# Side-chain changes in a nanobody against a Kineosporia NTF2 family protein

An aspartate, flanked by an alanine and a proline, places a negative charge in a loop of the target, a nuclear transport factor 2 (NTF2) family protein from Kineosporia. This loop, nearby strands and helical surfaces form the site addressed here by a 122-residue nanobody. Every structure, and every gain, loss or lack of effect, is computed rather than measured.

Target sequence, possibly a single domain: MMSSVLEDLVQASTVSPVAMREVLARYLADEIEVRHQPADPTDGVYPAKTLLEALAQREELFTTLMPDYAETSRVSGDGDEITVELNLTGTLPDGTAIDVRGTDVVLVREGRIVRLTGSFDAEQMRPLVQALQG

Starting nanobody: DVQLVESGGGSVQAGGSLRLSCAASGRTSNIFALAWFRQAPGKEREFVVAISFLSFMISYADSVKGRFTISVDNAKDTVYLQMNSLKPEDTAVYYCAADLDGTASADELEYWGLGTQVTVSS

A model of the two together, with the target as the first chain:
């Protein structure tokens, strides 16, 4: 029995963010479309390696800023369109609590991930963005 | 409000390099993304590169990939554009633009600098 993108993502979501990135590394097409809702000036097509490096760098940055940083996920959908619900939590150095909810929609074609569409609440993200700029 | 001021423009021979700066002032803590655009005489403004502080992605126009590099100095609220292997086709006024609401595509940016001229001669 061959594993599917959905089955592997569901299992990885119960393990760790690293496990989730490992599933992405296995299934990403060579080039992947990255979109956001609302739109972001960086929406576009990327080599898979570039996306994986960006996700790892983001986690390292957040963990450095917030030693209690945690990321949890819940995966649902079907074999062609998978929804990953994300919750990012942590405490900024000034004591502000971070609790950001987001959603990634994963589009699958021919067993490969060809598009990610991310959605987040900019106001929930704002304290984190501000802390990274200060 | 945020103010964006570009600098570092000038004249250079083909194959040369220039480094542009975009200094942000005012409510800079509200910036979710910064982008560079350029406009040659008689042409529409075109996208060059953007960096997002939400997604941590960098997107380059195909015409500049491998030659241009964006970087950020968070301590100075400054974004740089390193331009190498310049061609006459890169001649333009270069503009810095910002997204303060976390909702703008590249076509919807509301905050712009006045631009800096880059001239590449053969």
């Amino acid at each position: 029995m061959m594993s599917s993108v959905l089955e592997d993502l569901v299992q990885a979501s119960t393990v760790s963010p690293v496990a989730m990135r490992e599933v992405l590394a296995r299934y990403l097409a060579d080039e992947i479309e990255v979109r956001h809702q609302p739109a972001d000036p960086t929406d576009g097509v990327y080599p898979a390696k570039t996306l994986l490096e960006a996700l790892a760098q983001r986690e390292e940055l957040f963990t450095t800023l917030m030693p209690d940083y945690a990321e949890t996920s819940r995966v649902s959908g079907d074999g062609d369109e998978i929804t990953v619900e994300l919750n990012l939590t942590g405490t900024l150095p000034d004591g502000t609590a971070i609790d950001v909810r987001g959603t990634d929609v994963v589009l699958v074609r021919e067993g490969r991930i060809v598009r990610l569409t991310g959605s987040f609440d900019a106001e929930q993200m704002r304290p984190l963005v501000q802390a990274l700029q200060g | 409000d945020v103010q964006l001021v570009e600098s570092g423009g000038g004249s250079v021979q083909a194959g040369g390099s220039l480094r542009l700066s975009c200094a942000a002032s005012g409510r800079t803590s509200n910036i979710f993304a910064l982008a560079w655009f350029r406009q040659a005489p008689g042409k529409e403004r075109e996208f060059v590169v953007a960096i997002s502080f939400l997604s941590f992605m960098i997107s380059y126009a195909d015409s500049v990939k491998g030659r241009f590099t964006i970087s950020v100095d968070n301590a100075k609220d400054t974004v740089y554009l390193q331009m190498n292997s310049l061609k006459p086709e890169d001649t333009a006024v270069y503009y810095c633009a910002a997204d303060l609401d976390g909702t703008a595509s590249a076509d919807e940016l509301e905050y712009w600098g006045l631009g800096t001229q880059v001239t590449v001669s053969s």

Numbering is sequential along each chain and follows no antibody scheme. Changes are always in the nanobody, and each mutant is made from and compared with the parent sequence, the best design so far.

## S29H

S29H is predicted to be neutral, and the parent sequence stays. In CDR1, histidine rests against the target's Gln130 just as serine does, so the larger ring finds no new partner. Elsewhere, the nanobody's Ser55 loses its hydrogen bond to target Thr42 at no evident cost.

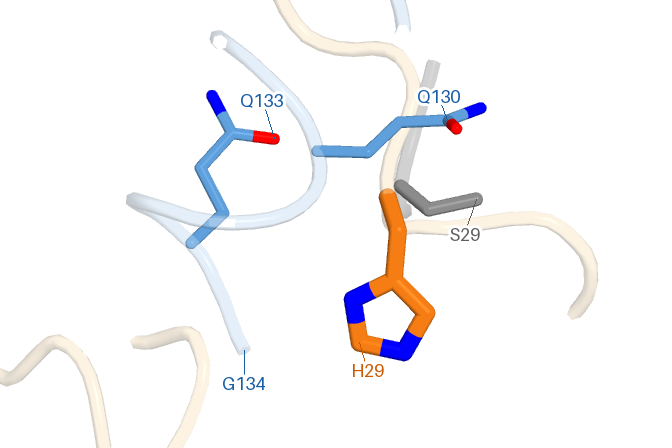
S29H near target Gln130 and Gln133, with the old side chain gray, the new one orange and target residues blue. These views use one predicted model apiece and draw its polar contacts as dashes; the discussion ignores those that don't recur across predictions.

## S52Y

S52Y is predicted to diminish binding sharply and is discarded. The CDR2 serine hydrogen-bonds to target Asp40 and lies against Thr42, whereas the mutant cannot be placed reliably on the target. Tyrosine also has a hydroxyl, but probably holds it too far out, on a ring too bulky for this loop.

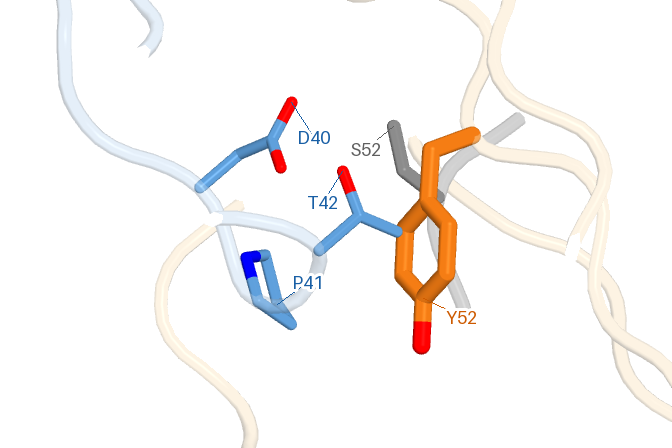
S52Y beside target Asp40, Pro41 and Thr42.

## I31K/A50K/S55D

Predicted affinity is far lower for I31K/A50K/S55D, which yields no dependable complex and is dropped. In the parent sequence, Ile31 forms a backbone hydrogen bond with target Gln133, Ala50 meets target Pro41, and Ser55 contacts target His36 and Thr42. A lysine crowding the proline, or an aspartate near the target's Asp40, could be responsible, but the changes cannot be separated.

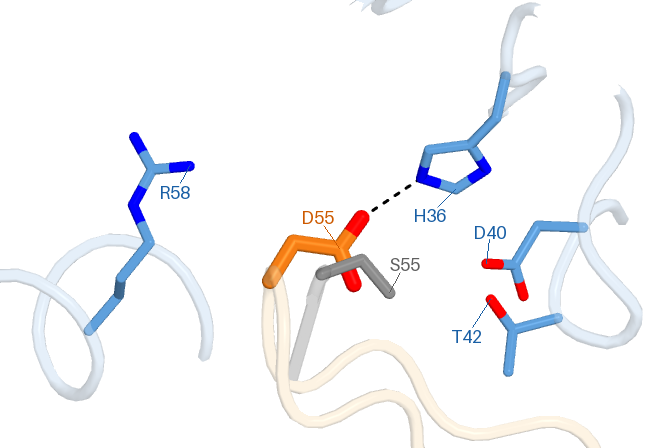
S55D with target His36, Asp40, Thr42 and Arg58.

## T28S/L100K

T28S/L100K is predicted to be harmless but brings no gain, so it is not kept. Before and after, CDR1 position 28 only grazes target Gln133, and CDR3 position 100 only grazes target Arg126. Such marginal contact may explain why lysine is tolerated near an arginine, although several contacts rearrange elsewhere.

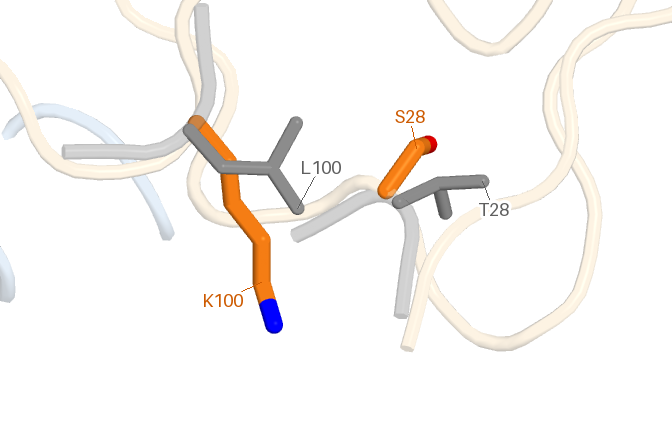
L100K and T28S, with no target residue close enough to be drawn.

## F32V/I51V/L100M

F32V/I51V/L100M is predicted to impair binding and is set aside. In CDR1, Phe32 covers the target's helical Ala122, Arg126 and Val129; valine merely brushes Arg126, and the nanobody shifts. Positions 51 and 100 have little target contact to lose, so removal of the ring is the likeliest cause, though it is not tested alone.

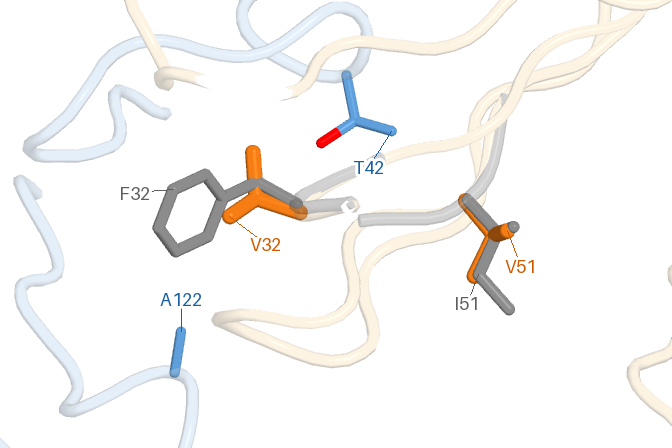
F32V and I51V with target Thr42 and Ala122, the old binder laid onto the new pose.

## A50T

A50T is predicted to be deleterious, leaving the parent sequence in place. Threonine keeps the alanine's contact with target Pro41 and also reaches Thr42. More contact is therefore not necessarily better: a branched, polar side chain may crowd a spot that suits a methyl group.

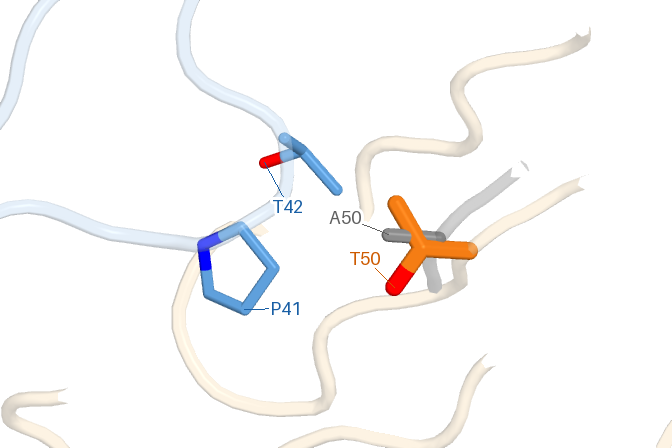
A50T against target Pro41 and Thr42.

## A33V/A50N

A33V/A50N is predicted to be very harmful and is rejected. Both alanines, from CDR1 and CDR2, lie against target Pro41, and with both enlarged the mutant has no convincing placement. This suggests little room around the proline, without showing which change matters more.

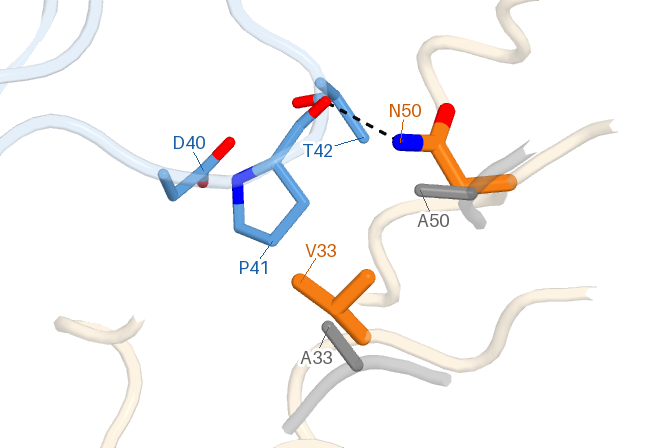
A50N and A33V around target Asp40, Pro41 and Thr42.

## S52L

With S52L, predicted affinity is much lower, and serine is retained. Leucine cannot reproduce the hydrogen bond to target Asp40, and no trustworthy complex emerges. Together with the tyrosine result, this suggests that the position needs a small polar group beside the carboxylate.

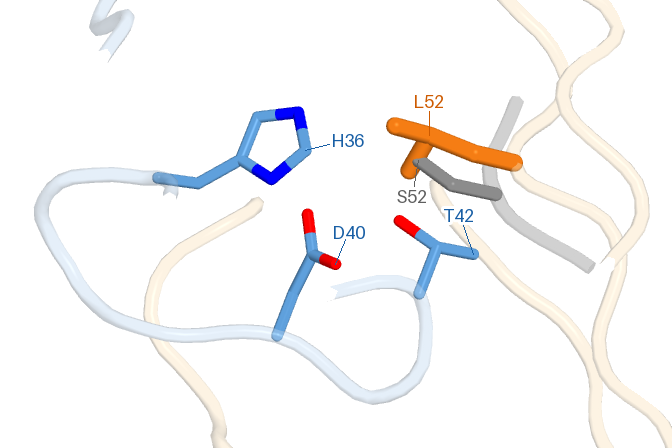
S52L near target His36, Asp40 and Thr42.

## F32Y/F56E/T103K

F32Y/F56E/T103K is predicted to impair binding severely and goes no further. The mutant's position on the target is uncertain. In the parent sequence, Phe32 lies along a target helix, Thr103 touches target Pro38, and Phe56 nestles among target Arg58, Leu61, Phe62 and Leu132. Burying glutamate in that largely hydrophobic patch is plausibly costly despite the arginine, but the other changes may contribute.

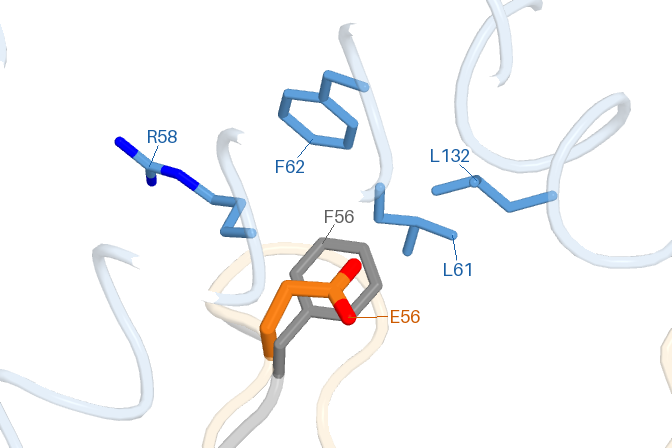
F56E among target Arg58, Leu61, Phe62 and Leu132.

## I31F/F32L/L54G

I31F/F32L/L54G is predicted to diminish binding and is not carried forward. Position 31 loses its backbone hydrogen bond to target Gln133, and Leu32 meets target Pro38 instead of the helix. In CDR2, glycine keeps only a trace of Leu54's contact with target Met125. The loss may reflect a general loosening from this helix.

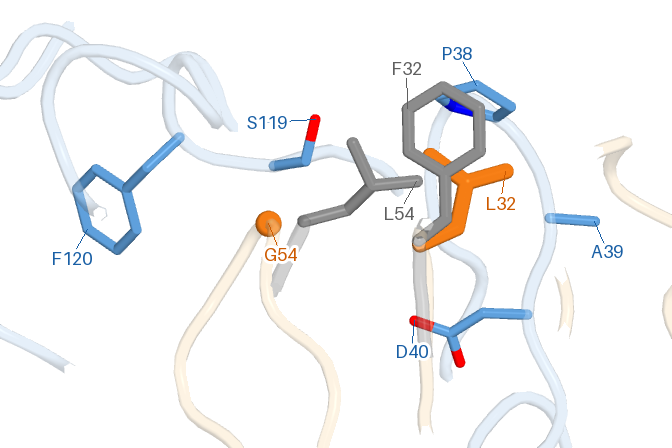
F32L and L54G with target Pro38, Ala39, Asp40 and Phe120, the old binder laid onto the new pose.

## L54K/S105G

L54K/S105G is predicted to boost binding and becomes the parent sequence. Lysine preserves the leucine's contact with target Met125 and adds a salt bridge to Asp40, its hydrocarbon stem and charged tip suiting a place where nonpolar and acidic surfaces meet. CDR3 position 105 skims target Ala39, Asp40 and Pro41 as either serine or glycine. Lysine thus offers the clearer explanation, although the glycine may help.

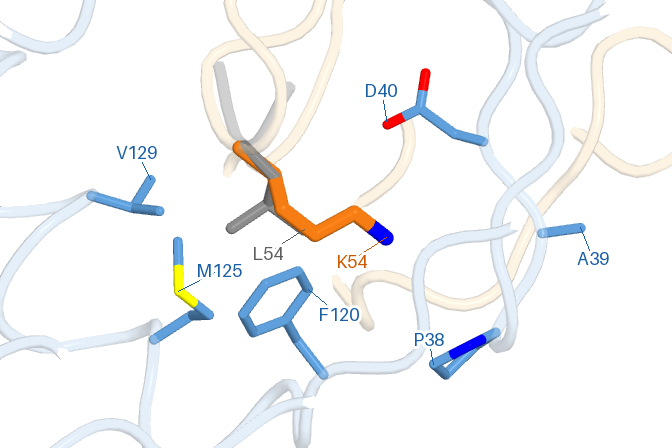
L54K with target Pro38, Ala39, Asp40 and Met125.

## F56L

F56L is predicted to be beneficial and joins the parent sequence. Leucine contacts target Arg58, Leu61, Phe62 and Leu132, just as phenylalanine does, while the nanobody's Ser59 loses touch with target Tyr46. These contacts do not explain the gain; perhaps the smaller hydrophobic side chain fits with less strain.

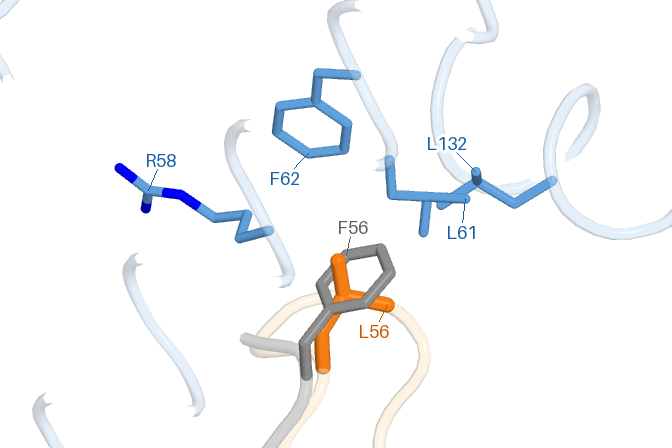
F56L among target Arg58, Leu61, Phe62 and Leu132.

## N30D/L34Y/E108D

Predicted affinity is higher for N30D/L34Y/E108D, and all three changes are carried forward. In CDR1, Asn30 hydrogen-bonds to target Arg126; aspartate forms a salt bridge and a backbone hydrogen bond with it, and also bonds to Gln130. Neither Tyr34 nor Asp108 contacts the target steadily, so charge pairing is the probable, though unisolated, cause. The nanobody's Ser29 and Phe53 also gain contacts with target Gln133 and Val129, respectively, while its Arg27 comes near the like-charged Arg126.

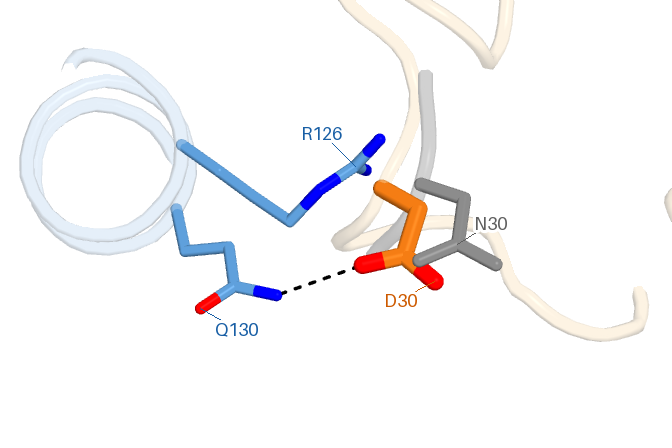
N30D beside target Arg126 and Gln130.

## F53P

F53P is predicted to be strongly deleterious and is discarded. In CDR2, Phe53 lies across target Val129 and Gln133, but proline reaches only Val129. The nanobody's Lys54 regains a salt bridge to target Asp40, which the current parent sequence lacks, but loses a hydrogen bond to the backbone of Pro38. Beyond removing the aromatic surface, proline may distort CDR2.

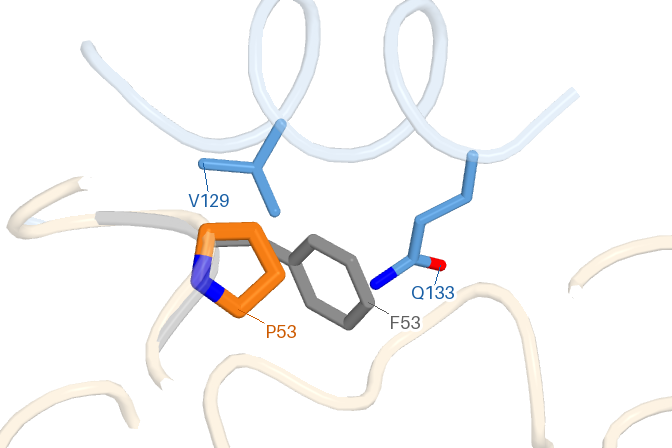
F53P with target Val129 and Gln133.

## F32H/F53Y

F32H/F53Y is predicted to be harmful, so both phenylalanines remain. His32 keeps contact with target Val129 but gives up Ala122 and Arg126, while Tyr53 trades Val129 for Leu132 and still touches Gln133. The nanobody's Asp30 also loses its backbone hydrogen bond to Arg126. More polar rings may suit this helix less well, though either change could be responsible.

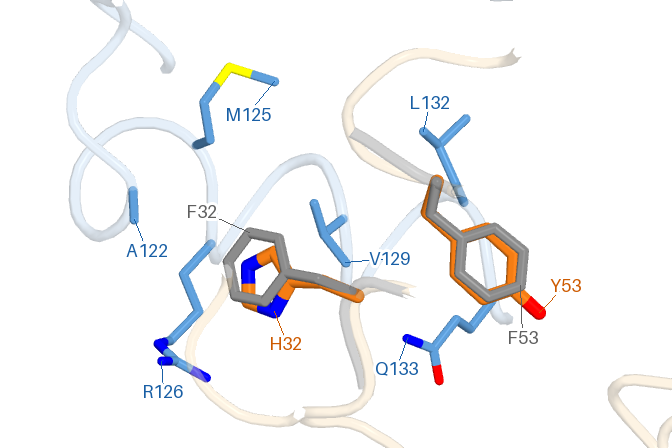
F32H and F53Y along target Ala122, Arg126, Val129, Leu132 and Gln133.

## A106I

A106I is predicted to leave binding about the same and is not adopted. Alanine and isoleucine at this CDR3 position both touch target Pro41, and the nanobody's Ser55 gains a backbone hydrogen bond with target Arg58. This approach to the proline apparently has room for extra bulk without rewarding it.

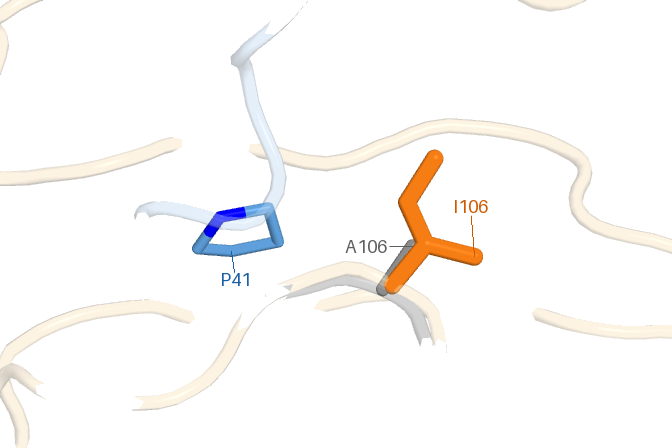
A106I beside target Pro41.

## S55G/L100Y

S55G/L100Y is predicted to impair binding, and the parent sequence stands. Glycine removes Ser55's hydrogen bond to target Thr42, while Tyr100 lacks the backbone hydrogen bond that Leu100 now makes with target Arg126. A restored salt bridge between the nanobody's Lys54 and target Asp40 does not compensate. Since the Thr42 bond also disappears in neutral mutants, added flexibility from glycine or the bulk of tyrosine may matter more.

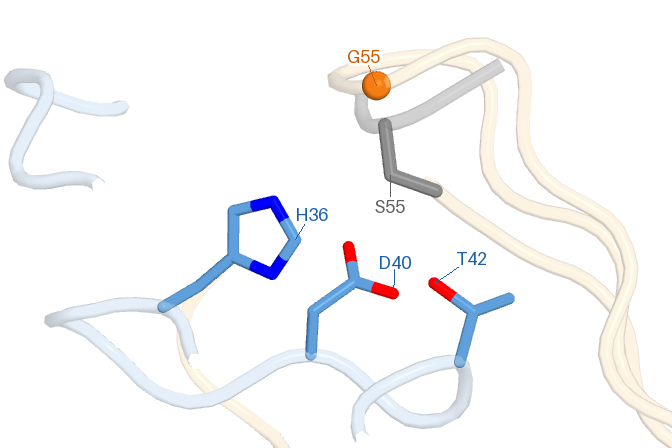
S55G near target His36, Asp40 and Thr42.

## The resulting design

The best design carries N30D/L34Y/L54K/F56L/S105G/E108D. Its predicted affinity is far higher than that of the starting nanobody, and its interface is modelled with confidence.

Final sequence: DVQLVESGGGSVQAGGSLRLSCAASGRTSDIFAYAWFRQAPGKEREFVVAISFKSLMISYADSVKGRFTISVDNAKDTVYLQMNSLKPEDTAVYYCAADLDGTAGADDLEYWGLGTQVTVSS

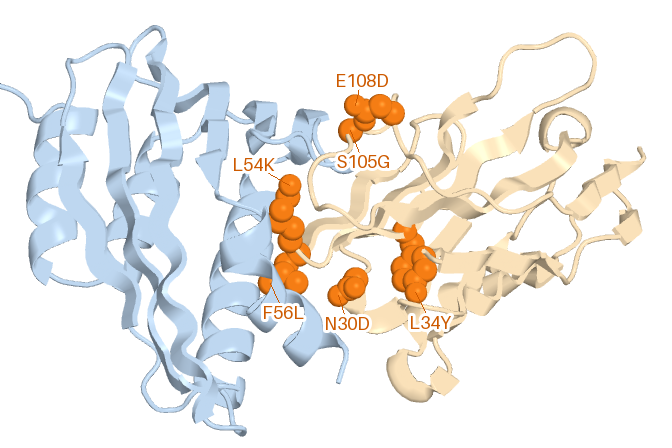
The whole final complex, with the target pale blue, the binder pale orange and side chains that differ from the start as orange spheres.

## What this target asks of a binder

At the target's Pro38 to Thr42 loop, the predictions favor small nanobody side chains: serine at 52 to bond with Asp40, and alanine at 50, and probably 33, against Pro41. Lysine appears to suit position 54, where in the final model it lies against Asp40 and hydrogen-bonds to the backbone of Pro38 and Ala39. Serine at 55 is worth keeping, though it is never changed alone.

On the target's helices, the predictions favor aspartate at nanobody position 30 opposite Arg126, phenylalanines at 32 and 53 around Val129, and leucine over phenylalanine at 56 against Arg58, Leu61 and Phe62. The evidence for positions 30, 32 and 54 comes only from combined changes.

The predictions argue against bulk at nanobody positions 50 and 52, proline at 53 and, less certainly, a smaller or more polar residue at 32 or a charge at 56. The changes tried at 28, 29 and 106 offer no predicted gain.